Editing an antibody Fv against a histidine phosphatase family protein

The target was a histidine phosphatase family protein from Zhenhengia yiwuensis: MLTLYITRHGETEWNIQKRMQGHKDSPLTEKGRKQAQALGNYLKNIPFEKVFVSDSNRAYETACTIMEERDVPIIKEVRLREMNIGIWEGSTFEEVERLDPIESYHFWHEPHLYKPQGGESFFNTRDRAYSFIQELIEQHQEGNILLVTHTITLKHIMSLWDEREVAELWNEPFVSQTSLSIVELEEGRGTIKAYAETPHLE

The starting Fv, its heavy (HC) and light (LC) chains each numbered sequentially, was: VH: EVQLVQSGAEVKKPGESLKISCKGSGYKYNDFNIGWVRQMPGKGLEWMGFILYDEGEINYAPSFQGQVTISADKSISTAYLQWSSLKASDTAMYYCARLVRFYYFILMGSWGQGTLVTVSS VL: DIQMTQSPSSLSASVGDRVTITCRASQSIYSYLAWYQQKPGKAPKLLIYAAAKLQSGVPSRFSGSGSGTDFTLTISSLQPEDFATYYCQQYFSDLQTFGQGTKVEIK

All structures and outcomes here come from prediction, with no affinities measured.

The first variant was HC Y104P, in CDR-H3, where the tyrosine hydrogen-bonded to the backbone of target N15 and lay against K18 and F93. It was predicted to rank alongside the parent sequence, the best design so far, and was not kept. Proline lost the hydrogen bond but met target F93 and W108, while LC D94 gained a salt bridge to target K18, so the changes may have cancelled.

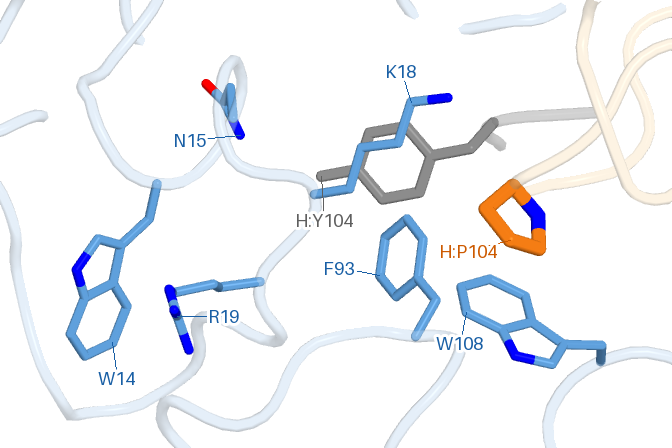
HC Y104P near target N15, K18, F93 and W108, with the old side chain gray, the new one orange and target residues blue. Only one of the repeated predictions is pictured each time, with dashes for its possible hydrogen bonds; the description keeps to bonds found in a majority of the models.

LC Y30K replaced a CDR-L1 tyrosine resting on target E94, E97 and R98. Predicted engagement fell sharply, and the edit was dropped. No reliable pose emerged. Lysine might seem suited to the glutamates, but this helical patch probably favors a broad ring over a flexible chain carrying charge toward target R98.

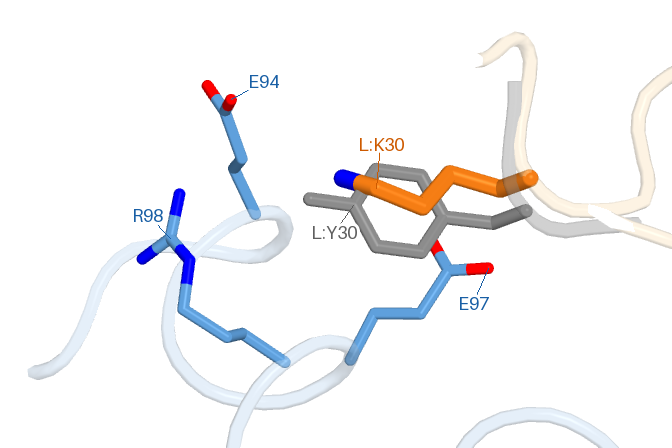
LC Y30K with target E94, E97 and R98.

HC Y29H+Y103W changed a CDR-H1 tyrosine lying on target E172, P173 and Y195, and a CDR-H3 tyrosine touching target W108. The variant was predicted to bind worse and was set aside. Histidine kept the same partners, and tryptophan added target F93, T151 and W170, but LC A50 lost its backbone hydrogen bond to target Y105. The larger ring may have shifted the fit, though either edit could be responsible.

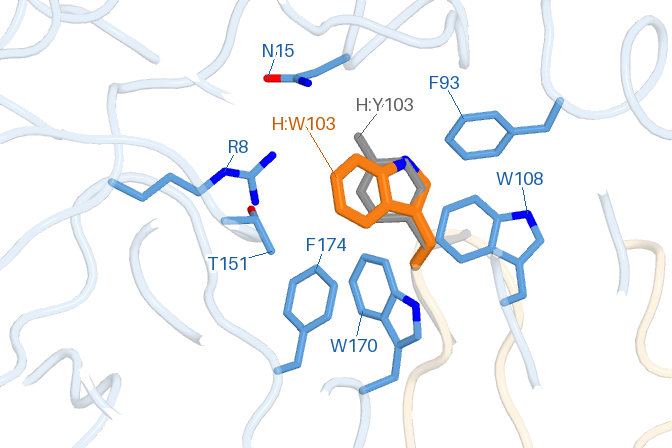
HC Y103W among target F93, W108, T151 and W170.

HC Y53D+R101F altered a CDR-H2 tyrosine that grazed target E202 and a CDR-H3 arginine lying against target F174. Modelled engagement waned, so neither was kept. The aspartate only brushed target T198, phenylalanine stayed on target F174, and HC E55 gained polar contacts with target K31 and Q35. These contacts did not explain the decline.

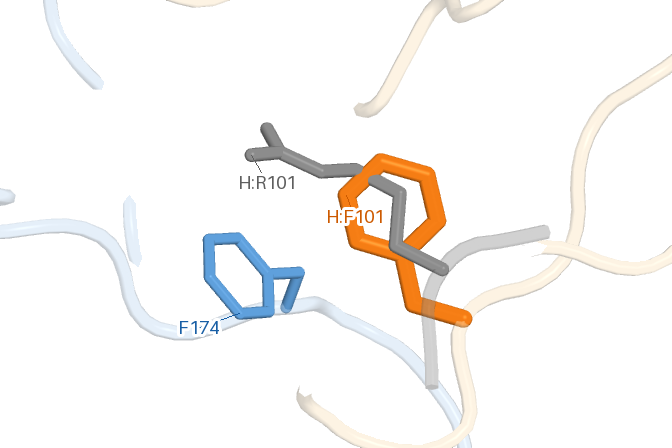
HC R101F beside target F174.

HC D54N+G56L fell in CDR-H2, where the aspartate hydrogen-bonded to target T198 and the glycine had no stable partner. The predicted effect on binding was favorable, and this became the parent sequence. Asparagine held target T198 and added a backbone hydrogen bond, while leucine reached target E202. Farther off, LC D94 paired with target K18. Removing a negative charge near the acidic end of the target and adding nonpolar surface could both have helped.

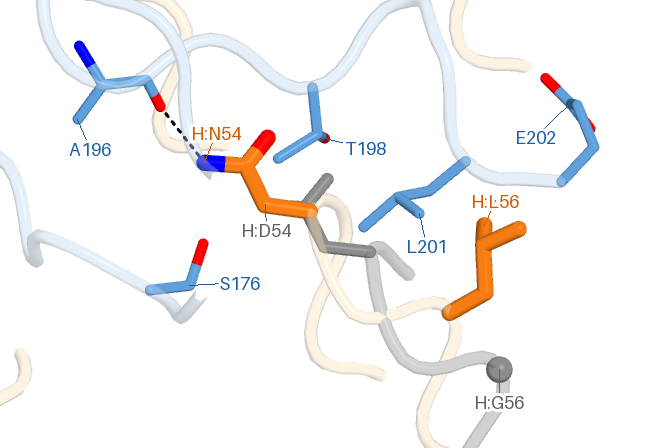
HC D54N+G56L near target T198, L201 and E202.

LC Y30L+Y32G removed two CDR-L1 rings, the first on target E94, E97 and R98, the second packed against and hydrogen-bonded to E97. The pair was predicted to weaken binding and was discarded. Leucine no longer reached target R98, glycine made no lasting contact, and the salt bridge to target K18 disappeared. Less cover over this helix was the likely cost.

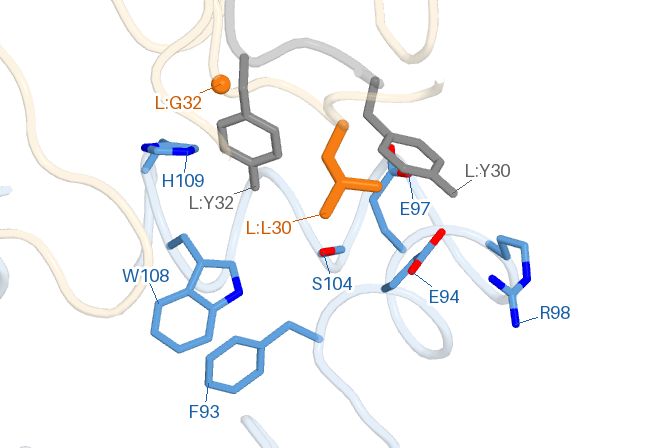
LC Y30L+Y32G facing target E94, E97 and R98.

HC Y53A+Y103G shrank two tyrosines. The first had no consistent contact in the current parent sequence, while the second lay against target W108, T151 and W170. The variant ranked higher as a predicted binder and became the parent sequence. Alanine made no steady contact either, and glycine only skimmed target F93, W108 and F174. Lost contacts hardly explain a gain; perhaps CDR-H3 settled more easily with less bulk, but the alanine may also have contributed.

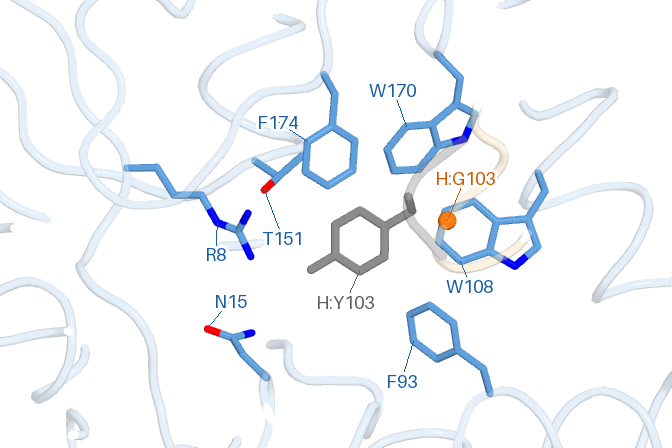
HC Y103G near target F93, W108, T151, W170 and F174.

LC Y30D+A50S changed the tyrosine, now on target E97 and R98, and a CDR-L2 alanine against target Y105. Computed engagement was reduced, and the parent sequence stood. Aspartate put a negative charge close to target E97, and serine made only glancing contact with target Y105 and H109. Repulsion and poorer nonpolar packing were both plausible causes.

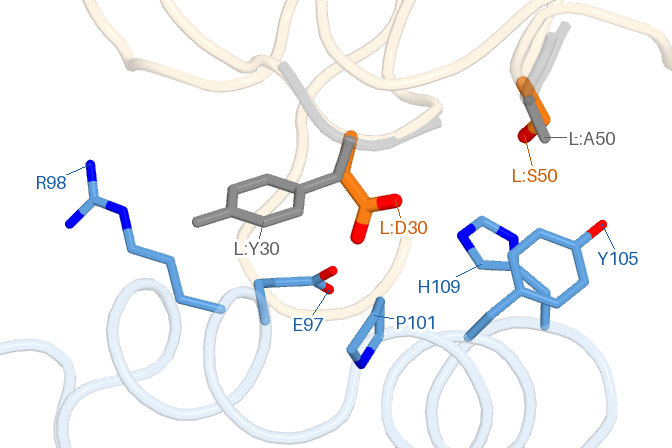
LC Y30D+A50S with target E97, R98, Y105 and H109.

HC L56Y + LC Y49F exchanged the leucine, by now against target L201 and E202, and a framework tyrosine at the edge of target H109. The variant was expected to bind about as well and was not adopted. Both replacements kept the same partners, suggesting that HC 56 accepted either large side chain and that the LC Y49 hydroxyl mattered little.

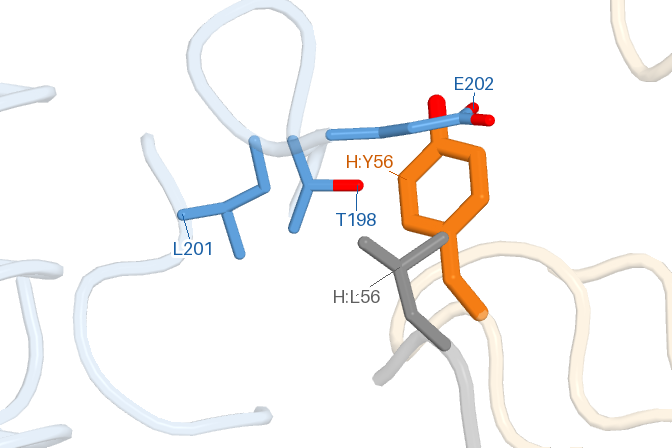
HC L56Y beside target T198, L201 and E202.

LC Y32W enlarged the ring that packed on and hydrogen-bonded to target E97. Predicted engagement strengthened, and this became the parent sequence. Tryptophan preserved both interactions and extended to target W108 and H109. HC F102 also gained target W108, and LC S31 and LC K53 regained target Y105. The indole probably worked by bridging to a neighboring aromatic patch while still offering a hydrogen-bond donor.

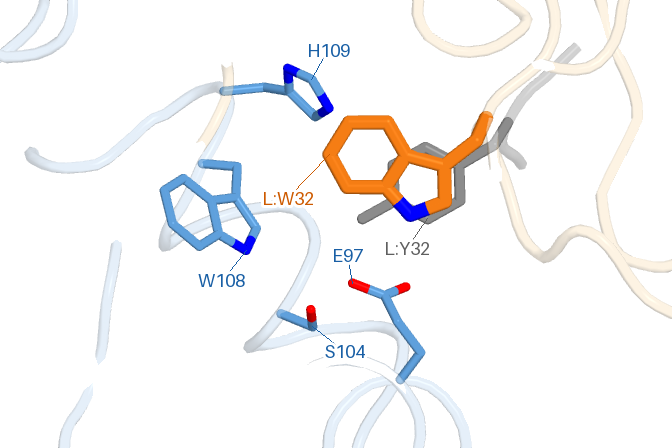
LC Y32W among target E97, S104, W108 and H109.

LC S31Y replaced the adjacent serine, which touched target Y105. The computed effect on binding was essentially neutral, so the serine stayed. Tyrosine hydrogen-bonded to target S104 and the Y105 backbone and lay against both residues and H109. However, LC W32 lost target H109, so the neighboring rings may have been competing for the same surface.

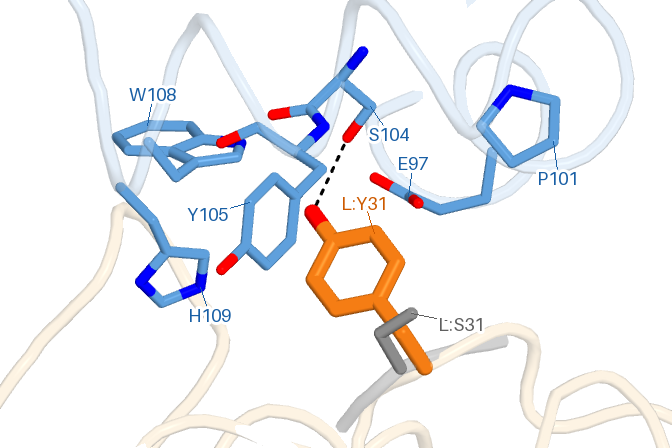
LC S31Y near target S104, Y105 and H109.

HC Y29R+L56I changed the tyrosine on target E172, P173 and Y195 and the leucine on target L201 and E202. The pair was predicted to weaken binding and was not carried forward. Arginine merely grazed target P173 and found no salt bridge despite the acidic residues nearby, while isoleucine retained only target E202. Reduced packing at either site could account for the result.

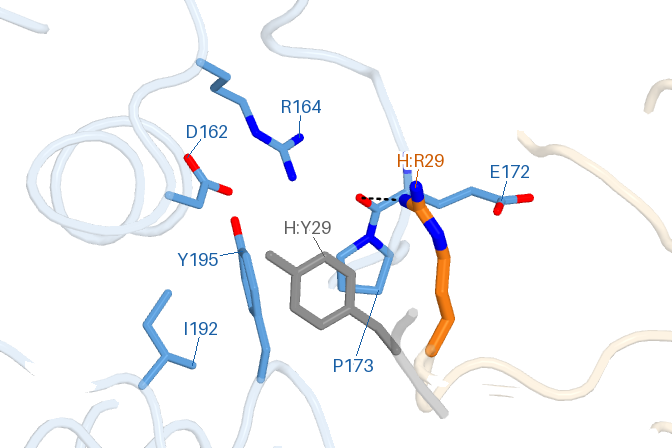
HC Y29R near target D162, E172, P173 and Y195.

HC R98N + LC W32Y replaced the CDR-H3 arginine that formed a salt bridge with target E172, and the tryptophan spanning target E97, W108 and H109. The variant ranked below the parent sequence in predicted binding and was dropped. Asparagine found no steady partner, and tyrosine held only target E97. Because this undid an earlier gain, the separate cost of losing the salt bridge remained unknown.

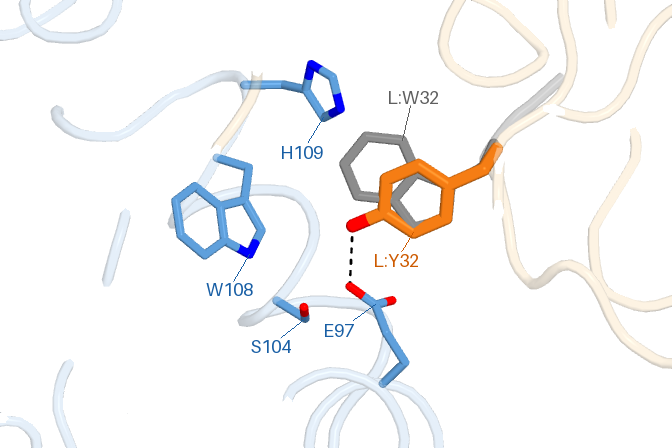
LC W32Y with target E97, W108 and H109.

HC Y29F+G103V took the hydroxyl off the ring on target E172, P173 and Y195, and put a branched side chain where glycine skimmed target F93, W108 and F174. Predicted engagement was greatly reduced, and both edits were discarded. With no dependable pose, there were no contacts to interpret. Valine may have crowded or stiffened CDR-H3, although the missing hydroxyl could not be excluded.

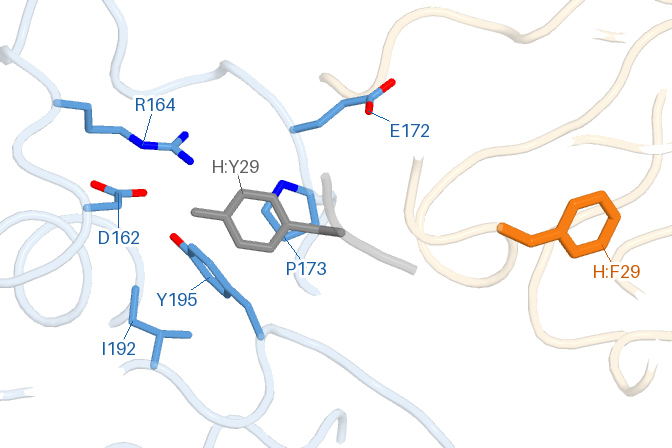
HC Y29F, laid onto the pose of the parent sequence, near target E172, P173 and Y195.

HC F105I + LC Y30L made two aromatic residues aliphatic, one on target F93 in CDR-H3, the other on target E97 and R98. The variant was predicted to bind far worse and was not kept. Isoleucine left target F93 and just brushed E97, while leucine lost target R98. HC Y104 gave up target N15 and K18 for a hydrogen bond to E97, and HC F102 lost target W108. This suggested that CDR-H3 had slipped, perhaps for want of its phenylalanine anchor.

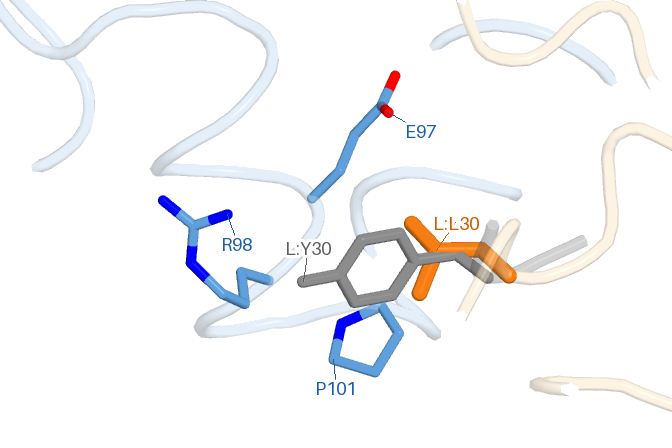
LC Y30L beside target E97, R98 and P101.

HC N54H + LC Y30F changed the asparagine hydrogen-bonded to target T198 and the tyrosine on target E97 and R98. Modelled engagement was about the same, and the parent sequence remained. Histidine still hydrogen-bonded to target T198, though the backbone bond was gone, and phenylalanine kept both of the tyrosine's partners and added target P101. At LC 30, the ring apparently mattered more than its hydroxyl.

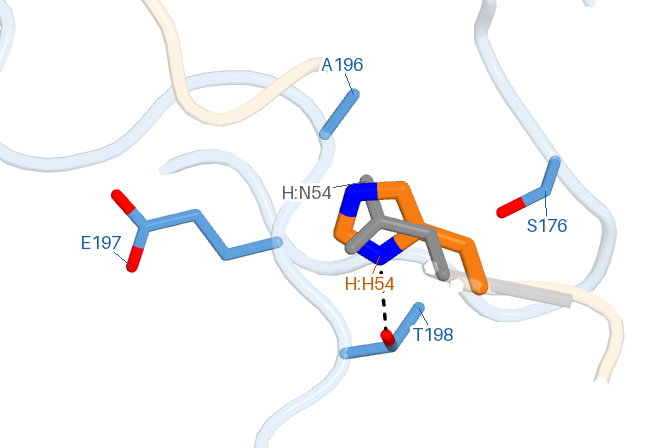
HC N54H near target S176, E197 and T198.

The best design overall carried HC Y53A+D54N+G56L+Y103G and LC Y32W. It ranked far above the start in predicted binding, with a confidently modelled interface: VH: EVQLVQSGAEVKKPGESLKISCKGSGYKYNDFNIGWVRQMPGKGLEWMGFILANELEINYAPSFQGQVTISADKSISTAYLQWSSLKASDTAMYYCARLVRFGYFILMGSWGQGTLVTVSS VL: DIQMTQSPSSLSASVGDRVTITCRASQSIYSWLAWYQQKPGKAPKLLIYAAAKLQSGVPSRFSGSGSGTDFTLTISSLQPEDFATYYCQQYFSDLQTFGQGTKVEIK

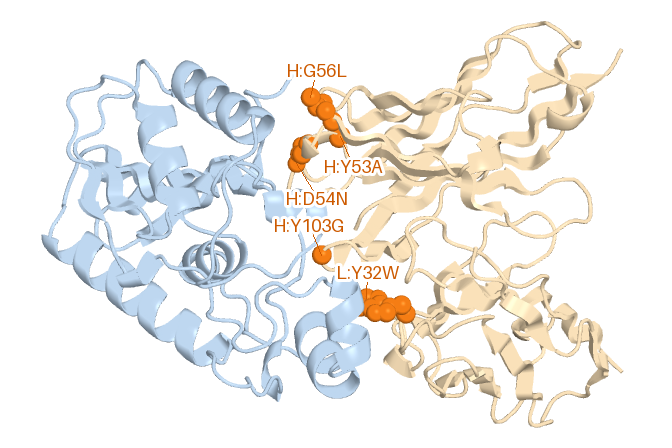
The final complex, with the target pale blue, the binder pale orange and side chains that differ from the start as orange spheres.

For this target, the predictions favored aromatic side chains across the surface from F93 to H109. The clearest preferences were tryptophan at LC 32, joining target E97 to W108 and H109, and tyrosine or phenylalanine at LC 30, over target E97 and R98. HC F102 and HC F105 supplied further rings against target W108, H109 and F93, whereas HC 103 fared best as glycine. Near the target's C-terminus, the models favored a neutral hydrogen-bonding residue at HC 54 for target T198, and leucine or tyrosine at HC 56 for target L201 and E202. HC Y29, on target E172, P173 and Y195, and HC R98, paired with target E172, seemed worth keeping.

The predictions argued against charged or aliphatic residues at LC 30, a small residue at LC 32, bulk at HC 103 and loss of the HC 105 ring. Apart from LC Y32W and LC Y30K, these preferences rested on paired edits and were less certain. Extra contacts alone, as with LC S31Y, did not guarantee better predicted binding.